Researcher: The target is protein GrpE from Gammaproteobacteria: MSQHDERQTPHGEQDSAAENAPRPDIEKVQDGSEEYVDAGKASADSVAETDELMAELDQARAEAEQYRDQAVRAAAELENVRKRAQRDVESARKFAIEKFASELLGVRDSLELGLKAAEDNHGDFDKLKEGMEMTNRMLASSMEKVGIEPINPEGETFNPEYHEAVSTQPTDELAPNTVASVMQKGYTLNGRVLRAAMVTVAKPAGDS

The starting design is a 79-residue minibinder: SSPSNSMSPAEASAFLAYAKWYRVVLRLVADDSDDHRELYEDFDDAVNRVEAGELSYDELYARFKAMVERFNEIMDENQ

Predicted structure:
């Protein structure tokens, strides 16, 4: 008793609705004000054109889906590149700080050894001076490695973007507006001024 | 008088302390170039040989003067 009949869809709702599709109905469109109409031939030609349009639609839909898939993949790849670029920037910032910090540790160690040598060995100024000069050269090199460059403009034309004039020096040995001496060096970081050089600027000695 | 006899024991001990400081500076920059590394190795050898009694303190002083000149040359070339 288990061989019951196949499933039937007890849905009659669709049957009645479709009948009133204005079928004309559609003859008004197909009749199209044409001078003569072979209804059988006109109907066959309309079916052929519909089939061609459906094929073109299917082709266009396939192409659109293909482009959509490519766009989704491209968007995903772009997001991955963006996230990697963000991580690379953060890593580069941390690495740059770490490199300079390591160079500063070396300078610190050198200064501490120099102080110990000086405490243990009074009266040897030339040897202390030499070690201080070597350590200072090492510090200058470490600063250059990270893009810190000195502004030490003795003999150059005064430039208010990089120099701060703290006084003038009357002289005829230098052209007016020339840096006569540097009181304190300035510095740039990658071309941007961290601090201006403090300078004295030549002015004419006058007519007296 | 002979340069090898010009340092007192106290002066020699003081100079050795400074030489060990200079050696640390050279070691800290040794990886910056082959020239820096060679200079470090040469001066380190000289300091070790003085401690071993194989080199006099006057000879170390002459090598120190040459080392300072060479160090400044290398630093100037890298500017």
């Amino acid at each position: 008793m288990s061989q019951h009949d196949e499933r039937q869809t007890p849905h009659g709702e669709q049957d009645s609705a479709a009948e009133n599709a204005p079928r004309p109905d559609i003859e008004k469109v197909q009749d199209g004000s044409e001078e003569y109409v072979d209804a059988g031939k006109a109907s066959a030609d309309s079916v052929a054109e519909t089939d061609e349009l459906m094929a073109e639609l299917d082709q266009a839909r396939a192409e659109a889906e293909q482009y959509r898939d490519q766009a989704v993949r491209a968007a995903a790849e772009l997001e991955n590149v963006r996230k990697r670029a963000q991580r690379d920037v953060e890593s580069a910032r941390k690495f740059a700080i770490e490199k300079f910090a390591s160079e500063l540790l070396g300078v610190r160690d050198s200064l501490e050894l120099g102080l110990k040598a000086a405490e243990d060995n009074h009266g040897d100024f030339d040897k202390l001076k030499e070690g201080m000069e070597m350590t200072n050269r090492m510090l200058a090199s470490s600063m250059e490695k990270v893009g810190i460059e000195p502004i030490n403009p003795e003999g150059e034309t005064f430039n208010p973007e990089y120099h701060e004039a703290v006084s003038t020096q009357p002289t005829d040995e230098l052209a007016p507006n020339t840096v006569a001496s540097v009181m304190q060096k300035g510095y740039t970081l990658n071309g941007r001024v961290l601090r201006a050089a403090m300078v004295t600027v030549a002015k004419p000695a006058g007519d007296s | 008088s002979s340069p090898s006899n010009s340092m007192s024991p106290a002066e020699a001990s003081a100079f050795l302390a400074y030489a060990k400081w200079y050696r640390v500076v050279l070691r800290l920059v040794a990886d910056d170039s082959d020239d820096h590394r060679e200079l470090y190795e040469d001066f380190d050898d000289a300091v070790n040989r003085v401690e071993a009694g194989e080199l006099s303190y006057d000879e170390l002083y002459a090598r120190f003067k040459a080392m300072v000149e060479r160090f400044n040359e290398i630093m100037d070339e890298n500017q």

Where do they meet?

Modeller: At a mostly helical stretch of GrpE, roughly Gly106 to Lys145. Nonpolar residues such as Leu113, Leu128, Met134 and Met138 lie alongside charged Lys127, Glu130 and Arg137. The binder faces them with helices 1 and 3. Residues numbered above 100 are the target's, and the rest are the binder's. Every structure and outcome here is computed, and none is measured.

Researcher: Leu28, in helix 1, rests against Gly106 and Met138. Which way does L28Q shift affinity?

Modeller: Neither way; predicted affinity is about unchanged. Gln28 keeps both contacts, so the position seems to tolerate a polar side chain of similar size. The start remains the running best.

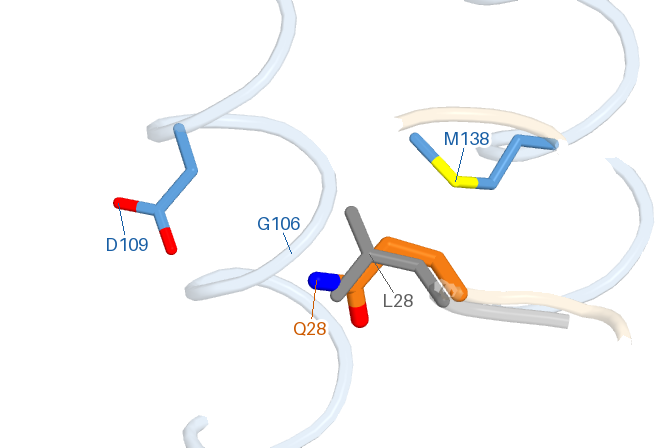
L28Q beside target Gly106, Asp109 and Met138, with the old side chain gray, the new one orange and target residues blue. Here and below, any dashes link polar atoms that lie close in one sampled model; the discussion ignores those that don't recur across predictions.

Researcher: Met67 in helix 3 touches Met134, and the terminal Gln79 grazes Glu144. Would M67W+Q79E be worth keeping?

Modeller: No, predicted binding declines, and no reliable pose emerges. Tryptophan may crowd Met134, or glutamate may repel Glu144, but the effects cannot be separated.

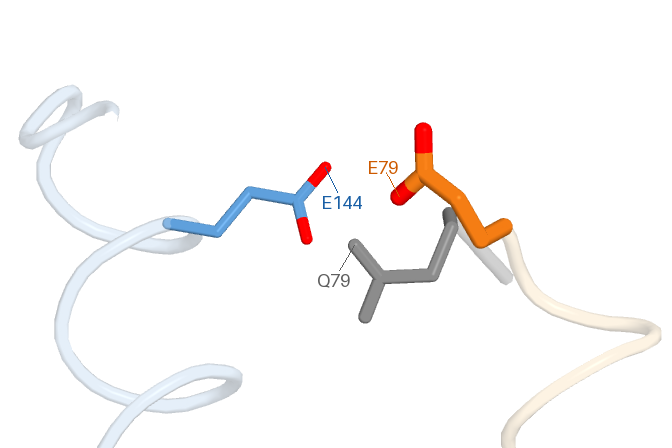
Q79E beside target Glu144.

Researcher: In helix 1, Phe15 touches Lys127. Trp21 hydrogen-bonds to Ser110 and lies against Leu113, Gly114, Leu128, Gly131 and Met132. What would you expect from F15L+W21L?

Modeller: Expect much weaker binding, with no dependable placement of the binder. The target's glycines probably leave a hollow that suits a broad ring, though either edit could contribute to the loss.

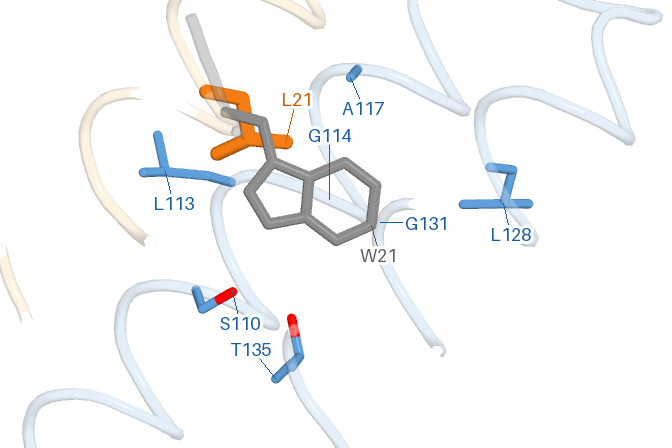
W21L overlaid on the earlier pose, near target Ser110, Leu113, Gly114 and Gly131.

Researcher: Tyr18, in helix 1, contacts Ala117, Asp124, Lys127 and Leu128. Would the Y18I candidate outcompete the running best?

Modeller: No, it is predicted to lose by a wide margin. Its pose is uncertain, but the shorter isoleucine plausibly cannot span the surface that tyrosine covers in this design.

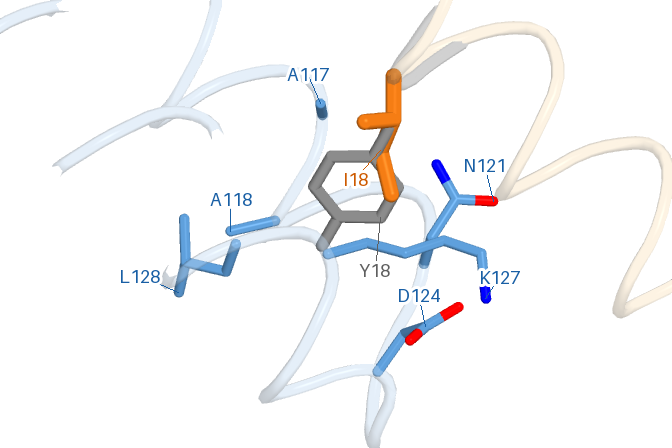
Y18I overlaid on the earlier pose, near target Ala117, Asp124, Lys127 and Leu128.

Researcher: Leu26, also in helix 1, leans on Met134. Which way does L26A move affinity?

Modeller: Downward, in the prediction, and the binder has no clear position. Alanine's lone methyl may give up nonpolar contact with Met134 or support for the binder's own fold.

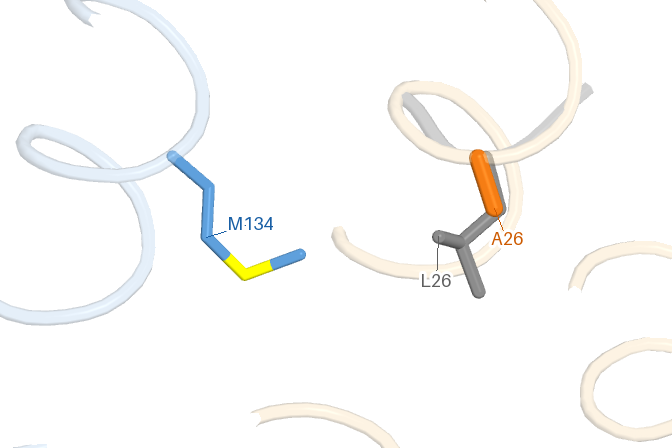
L26A beside target Met134.

Researcher: Tyr61, in helix 3, lies against Lys127. Is Y61E worth adopting?

Modeller: Yes, modelled binding improves, and this becomes the running best. Glu61 only brushes Lys127, so direct contact does not explain the gain. Attraction between opposite charges may, since it acts over a distance.

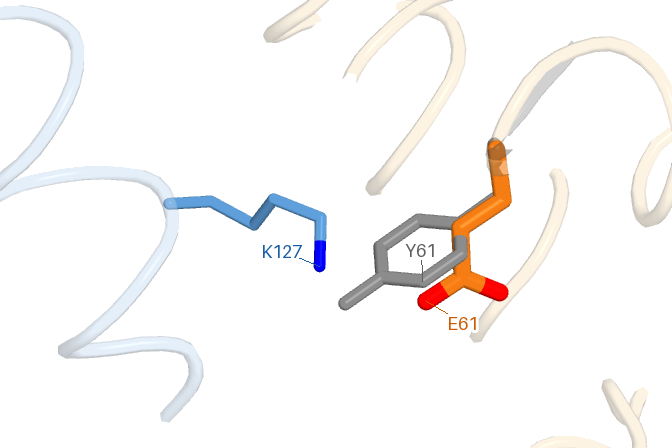
Y61E beside target Lys127.

Researcher: With Glu61 in place, Tyr18 also hydrogen-bonds to the Asn121 backbone, and Trp21 still sits between Ser110 and Gly131. What should I expect from Y18I+W21L?

Modeller: Expect far weaker binding, without a trustworthy pose. Losing both rings probably strips helix 1 of much of its contact, along with their hydrogen bonds.

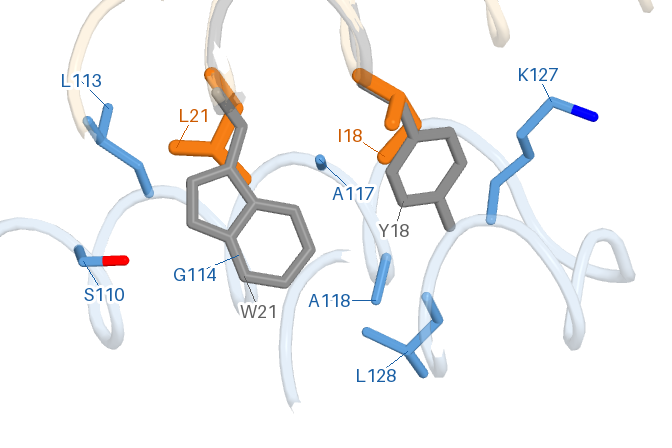
Y18I+W21L overlaid on the earlier pose, near target Ser110, Leu113, Ala117 and Leu128.

Researcher: Y18F+W21L alters the same two contacts but keeps a ring at position 18. Would it beat the running best?

Modeller: No, it is predicted to fall far behind, again with no settled pose. Phenylalanine lacks only tyrosine's hydroxyl, yet keeping that ring appears insufficient when Trp21 is also replaced.

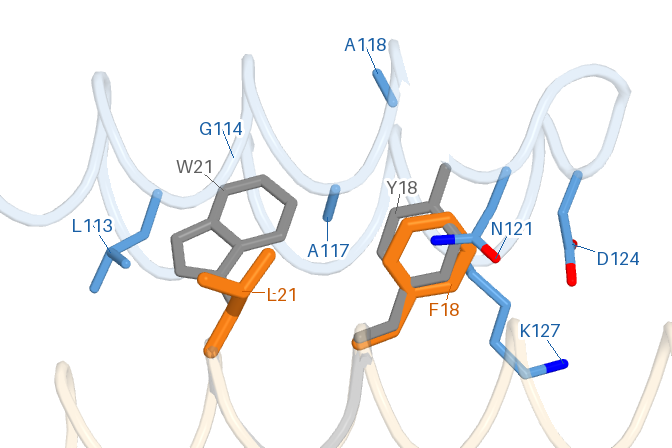
Y18F+W21L overlaid on the earlier pose, near target Leu113, Ala117, Asn121 and Lys127.

Researcher: Then take W21L alone, changing just the residue that bonds to Ser110. Where does affinity go?

Modeller: Sharply downward, by prediction, and the binder cannot be placed reliably. This isolates Trp21. Leucine is hydrophobic too, so the indole's breadth and hydrogen-bonding NH are probably what matter.

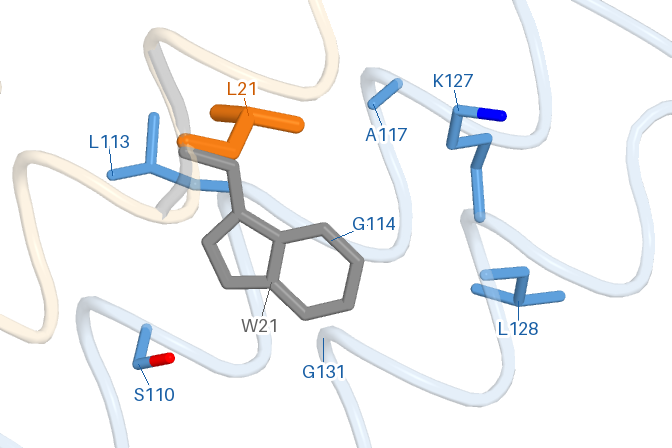
W21L overlaid on the earlier pose, near target Ser110, Gly114, Leu128 and Gly131.

Researcher: Met75, in helix 3, rests on Arg137. Would you keep M75W?

Modeller: No, computed binding declines steeply. Trp75 still touches Arg137 and adds Ala140, so the contacts do not account for the loss. The rigid ring may fit poorly where flexible methionine can adapt.

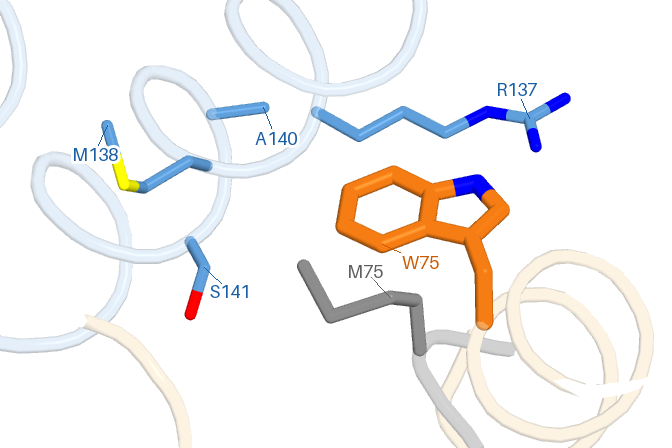
M75W beside target Arg137, Met138, Ala140 and Ser141.

Researcher: One turn from Met75, Asn72 hydrogen-bonds to the same Arg137. What do you expect of N72D+M75E?

Modeller: Much weaker binding is expected, and no convincing pose appears. Acids near arginine look attractive, but Asp76 already forms a salt bridge with it. Further negative charges may repel one another while sacrificing methionine's packing.

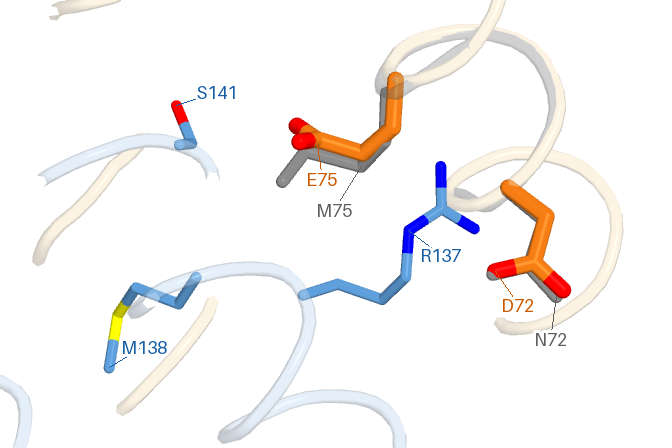
N72D+M75E overlaid on the earlier pose, near target Arg137, Met138 and Ser141.

Researcher: Tyr22 in helix 1 hydrogen-bonds to the Lys127 backbone and touches Gly131 and Met134. Gln79 skims Arg137 and Glu144. Would Y22N+Q79N outcompete the running best?

Modeller: No, it is predicted to lose heavily, with its pose unresolved. Asparagine at position 22 may be too short to reach Met134, although the accompanying edit prevents a firm assignment.

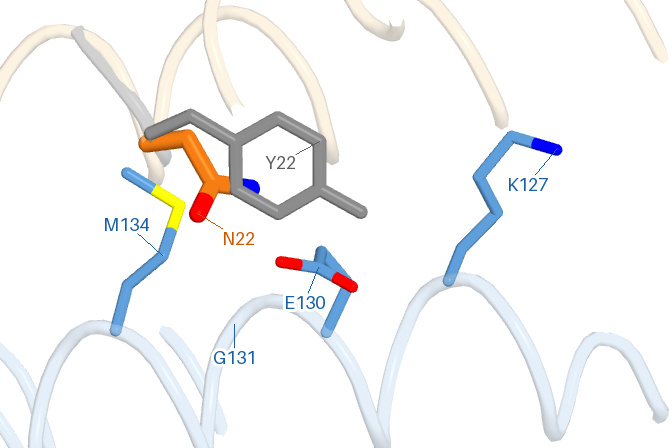
Y22N overlaid on the earlier pose, near target Lys127, Glu130, Gly131 and Met134.

Researcher: Leu28 still meets Gly106 and Met138, while Phe64 in helix 3 lies against Lys127 and Glu130. Which way does L28Q+F64R shift affinity?

Modeller: Upward; predicted affinity rises, and both edits join the running best. Arg64 forms a salt bridge with Glu130, despite the nearby positive Lys127. Gln28 adds a hydrogen bond to Glu103, and Tyr22 gains one to Glu130. Since L28Q alone is neutral in the starting design, the salt bridge is a plausible cause, but F64R is not isolated.

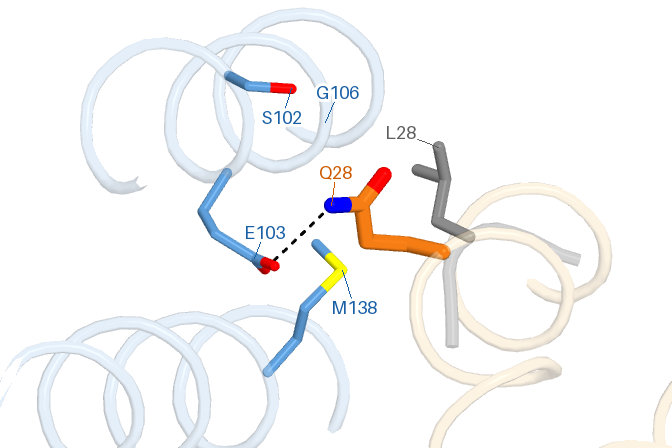
L28Q beside target Ser102, Glu103, Gly106 and Met138.

Researcher: Tyr22 now bonds to both Glu130 and the Lys127 backbone. Would Y22R be worth keeping?

Modeller: Not especially; predicted binding barely changes, so tyrosine stays. Arg22 retains the backbone bond, touches Met134 and forms a salt bridge with Glu130, apparently an even trade.

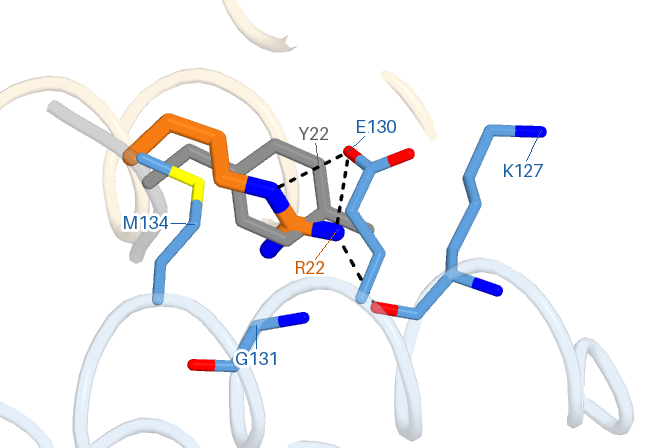
Y22R beside target Lys127, Glu130, Gly131 and Met134.

Researcher: In helix 1, Ala17 just reaches Ala117 and Asn121, and Val25 sits against Met134 and Met138. What would A17Q+V25F do?

Modeller: Expect much weaker binding. Gln17 hydrogen-bonds to Asp120 and Phe25 adds Thr135, but Tyr22 loses its contacts with Glu130 and Met134. The added bulk may disturb neighbouring packing, outweighing the new interactions.

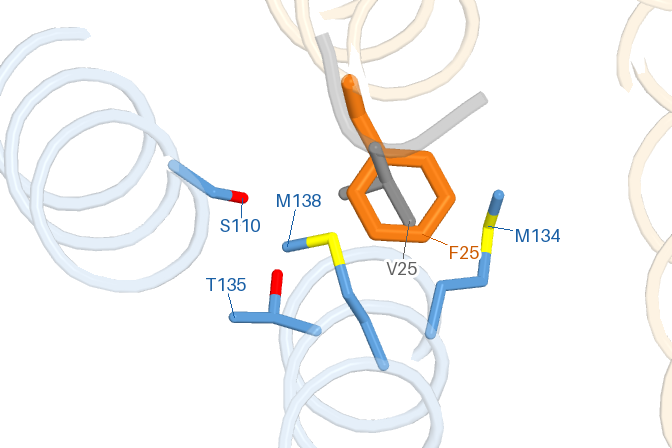
V25F beside target Ser110, Met134, Thr135 and Met138.

Researcher: Tyr18 spans Ala117, Asp124, Lys127 and Leu128 and bonds to the Asn121 backbone. Val24, further along helix 1, touches Ser110 and Leu113. Would Y18I+V24H beat the running best?

Modeller: Yes, it is predicted to, and both edits are carried forward. His24 keeps valine's contacts, adds Asp109 and hydrogen-bonds to the Gly106 backbone. Ile18 touches only Asn121 and Lys127, but new hydrogen bonds link the Ala14 backbone to Asn121 and Tyr22 to the Gly131 backbone. Y18I alone is very costly in the starting design, so His24 or the edits adopted since may compensate for it. Isoleucine itself need not be an improvement.

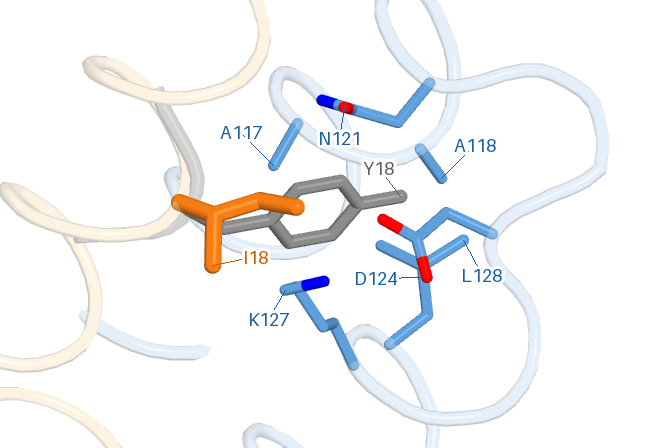
Y18I beside target Ala117, Asn121, Lys127 and Leu128.

Researcher: In this running best, Trp21 retains its Ser110 bonds and broad packing, including Ala117. Which way does W21L move affinity here?

Modeller: Downward in the prediction, though less steeply than before. Leu21 touches Ser110, Leu113, Gly131 and Met132, but loses the hydrogen bonds and the contacts with Gly114, Ala117 and Leu128. The surrounding interface may now cushion the loss.

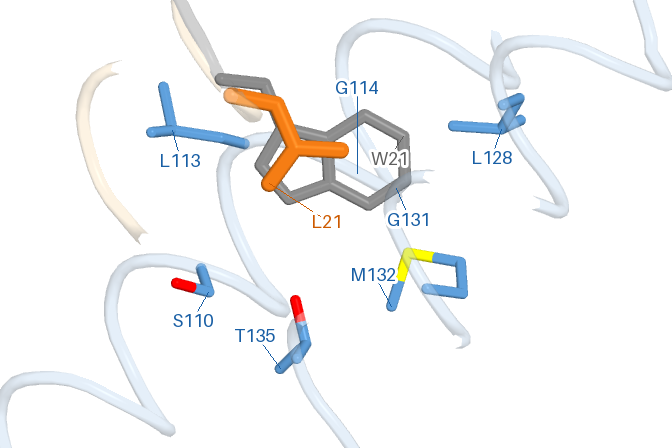
W21L beside target Ser110, Leu113, Gly131 and Met132.

Researcher: Tyr22 touches Met134 and hydrogen-bonds to Glu130 and the backbones of Lys127 and Gly131. Is Y22M worth adopting?

Modeller: Not especially; modelled binding is about the same, and the running best stands. Met22 loses those bonds but lies against Glu130 and Met134, while Ile18 gains contact with Leu128 and Leu26 with Met134. Reach and packing may matter more here than hydrogen bonding.

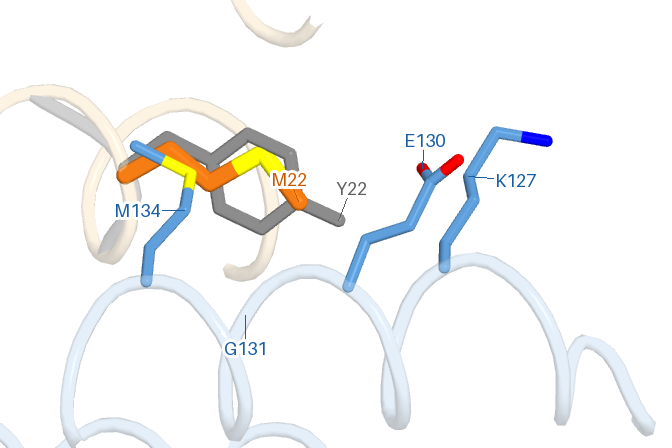
Y22M beside target Lys127, Glu130, Gly131 and Met134.

Researcher: Which candidate is best overall?

Modeller: The one carrying Y18I+V24H+L28Q+Y61E+F64R, predicted to bind far better than the start, with a confidently modelled interface: SSPSNSMSPAEASAFLAIAKWYRHVLRQVADDSDDHRELYEDFDDAVNRVEAGELSYDELEARRKAMVERFNEIMDENQ

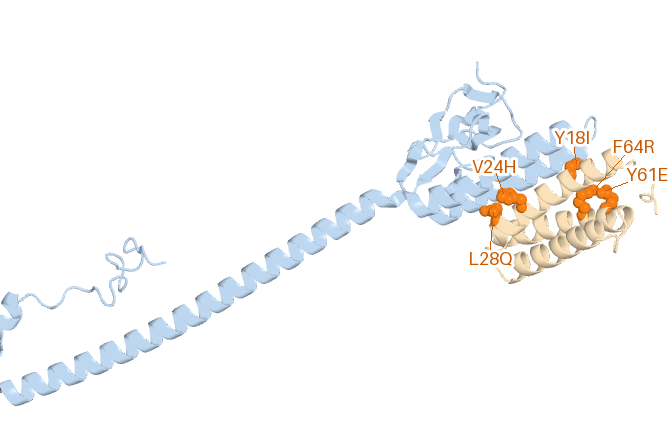
The whole final complex, target pale blue and binder pale orange, with side chains that differ from the start as orange spheres.

Researcher: What does this target want from a binder?

Modeller: On helix 1, the predictions most clearly favor tryptophan at position 21, covering the surface around Gly114 and Gly131 and bonding to Ser110. Position 22 seems to need enough length to reach Glu130 and Met134, with tyrosine, arginine and methionine all serving. Position 28 accepts leucine or glutamine. Isoleucine at 18 is favored only in the design that also has His24 reaching the Gly106 backbone.

On helix 3, they favor well-placed complementary charges. In the final model, Glu61 pairs with Lys127, Arg64 with Glu130 and Asp76 with Arg137, while Asp32 on helix 1 pairs with Lys145. Nonpolar Val25, Met67 and Phe71 surround Met134. The roles of Asp32, Phe71 and Asp76 rest on modelled contacts alone.

The predictions argue against shrinking Trp21 or Leu26, or putting tryptophan at 75. Less certainly, because the edits come in pairs, they also disfavor large rings at 25 and 67, a short side chain at 22, and extra acids at 72 and 75.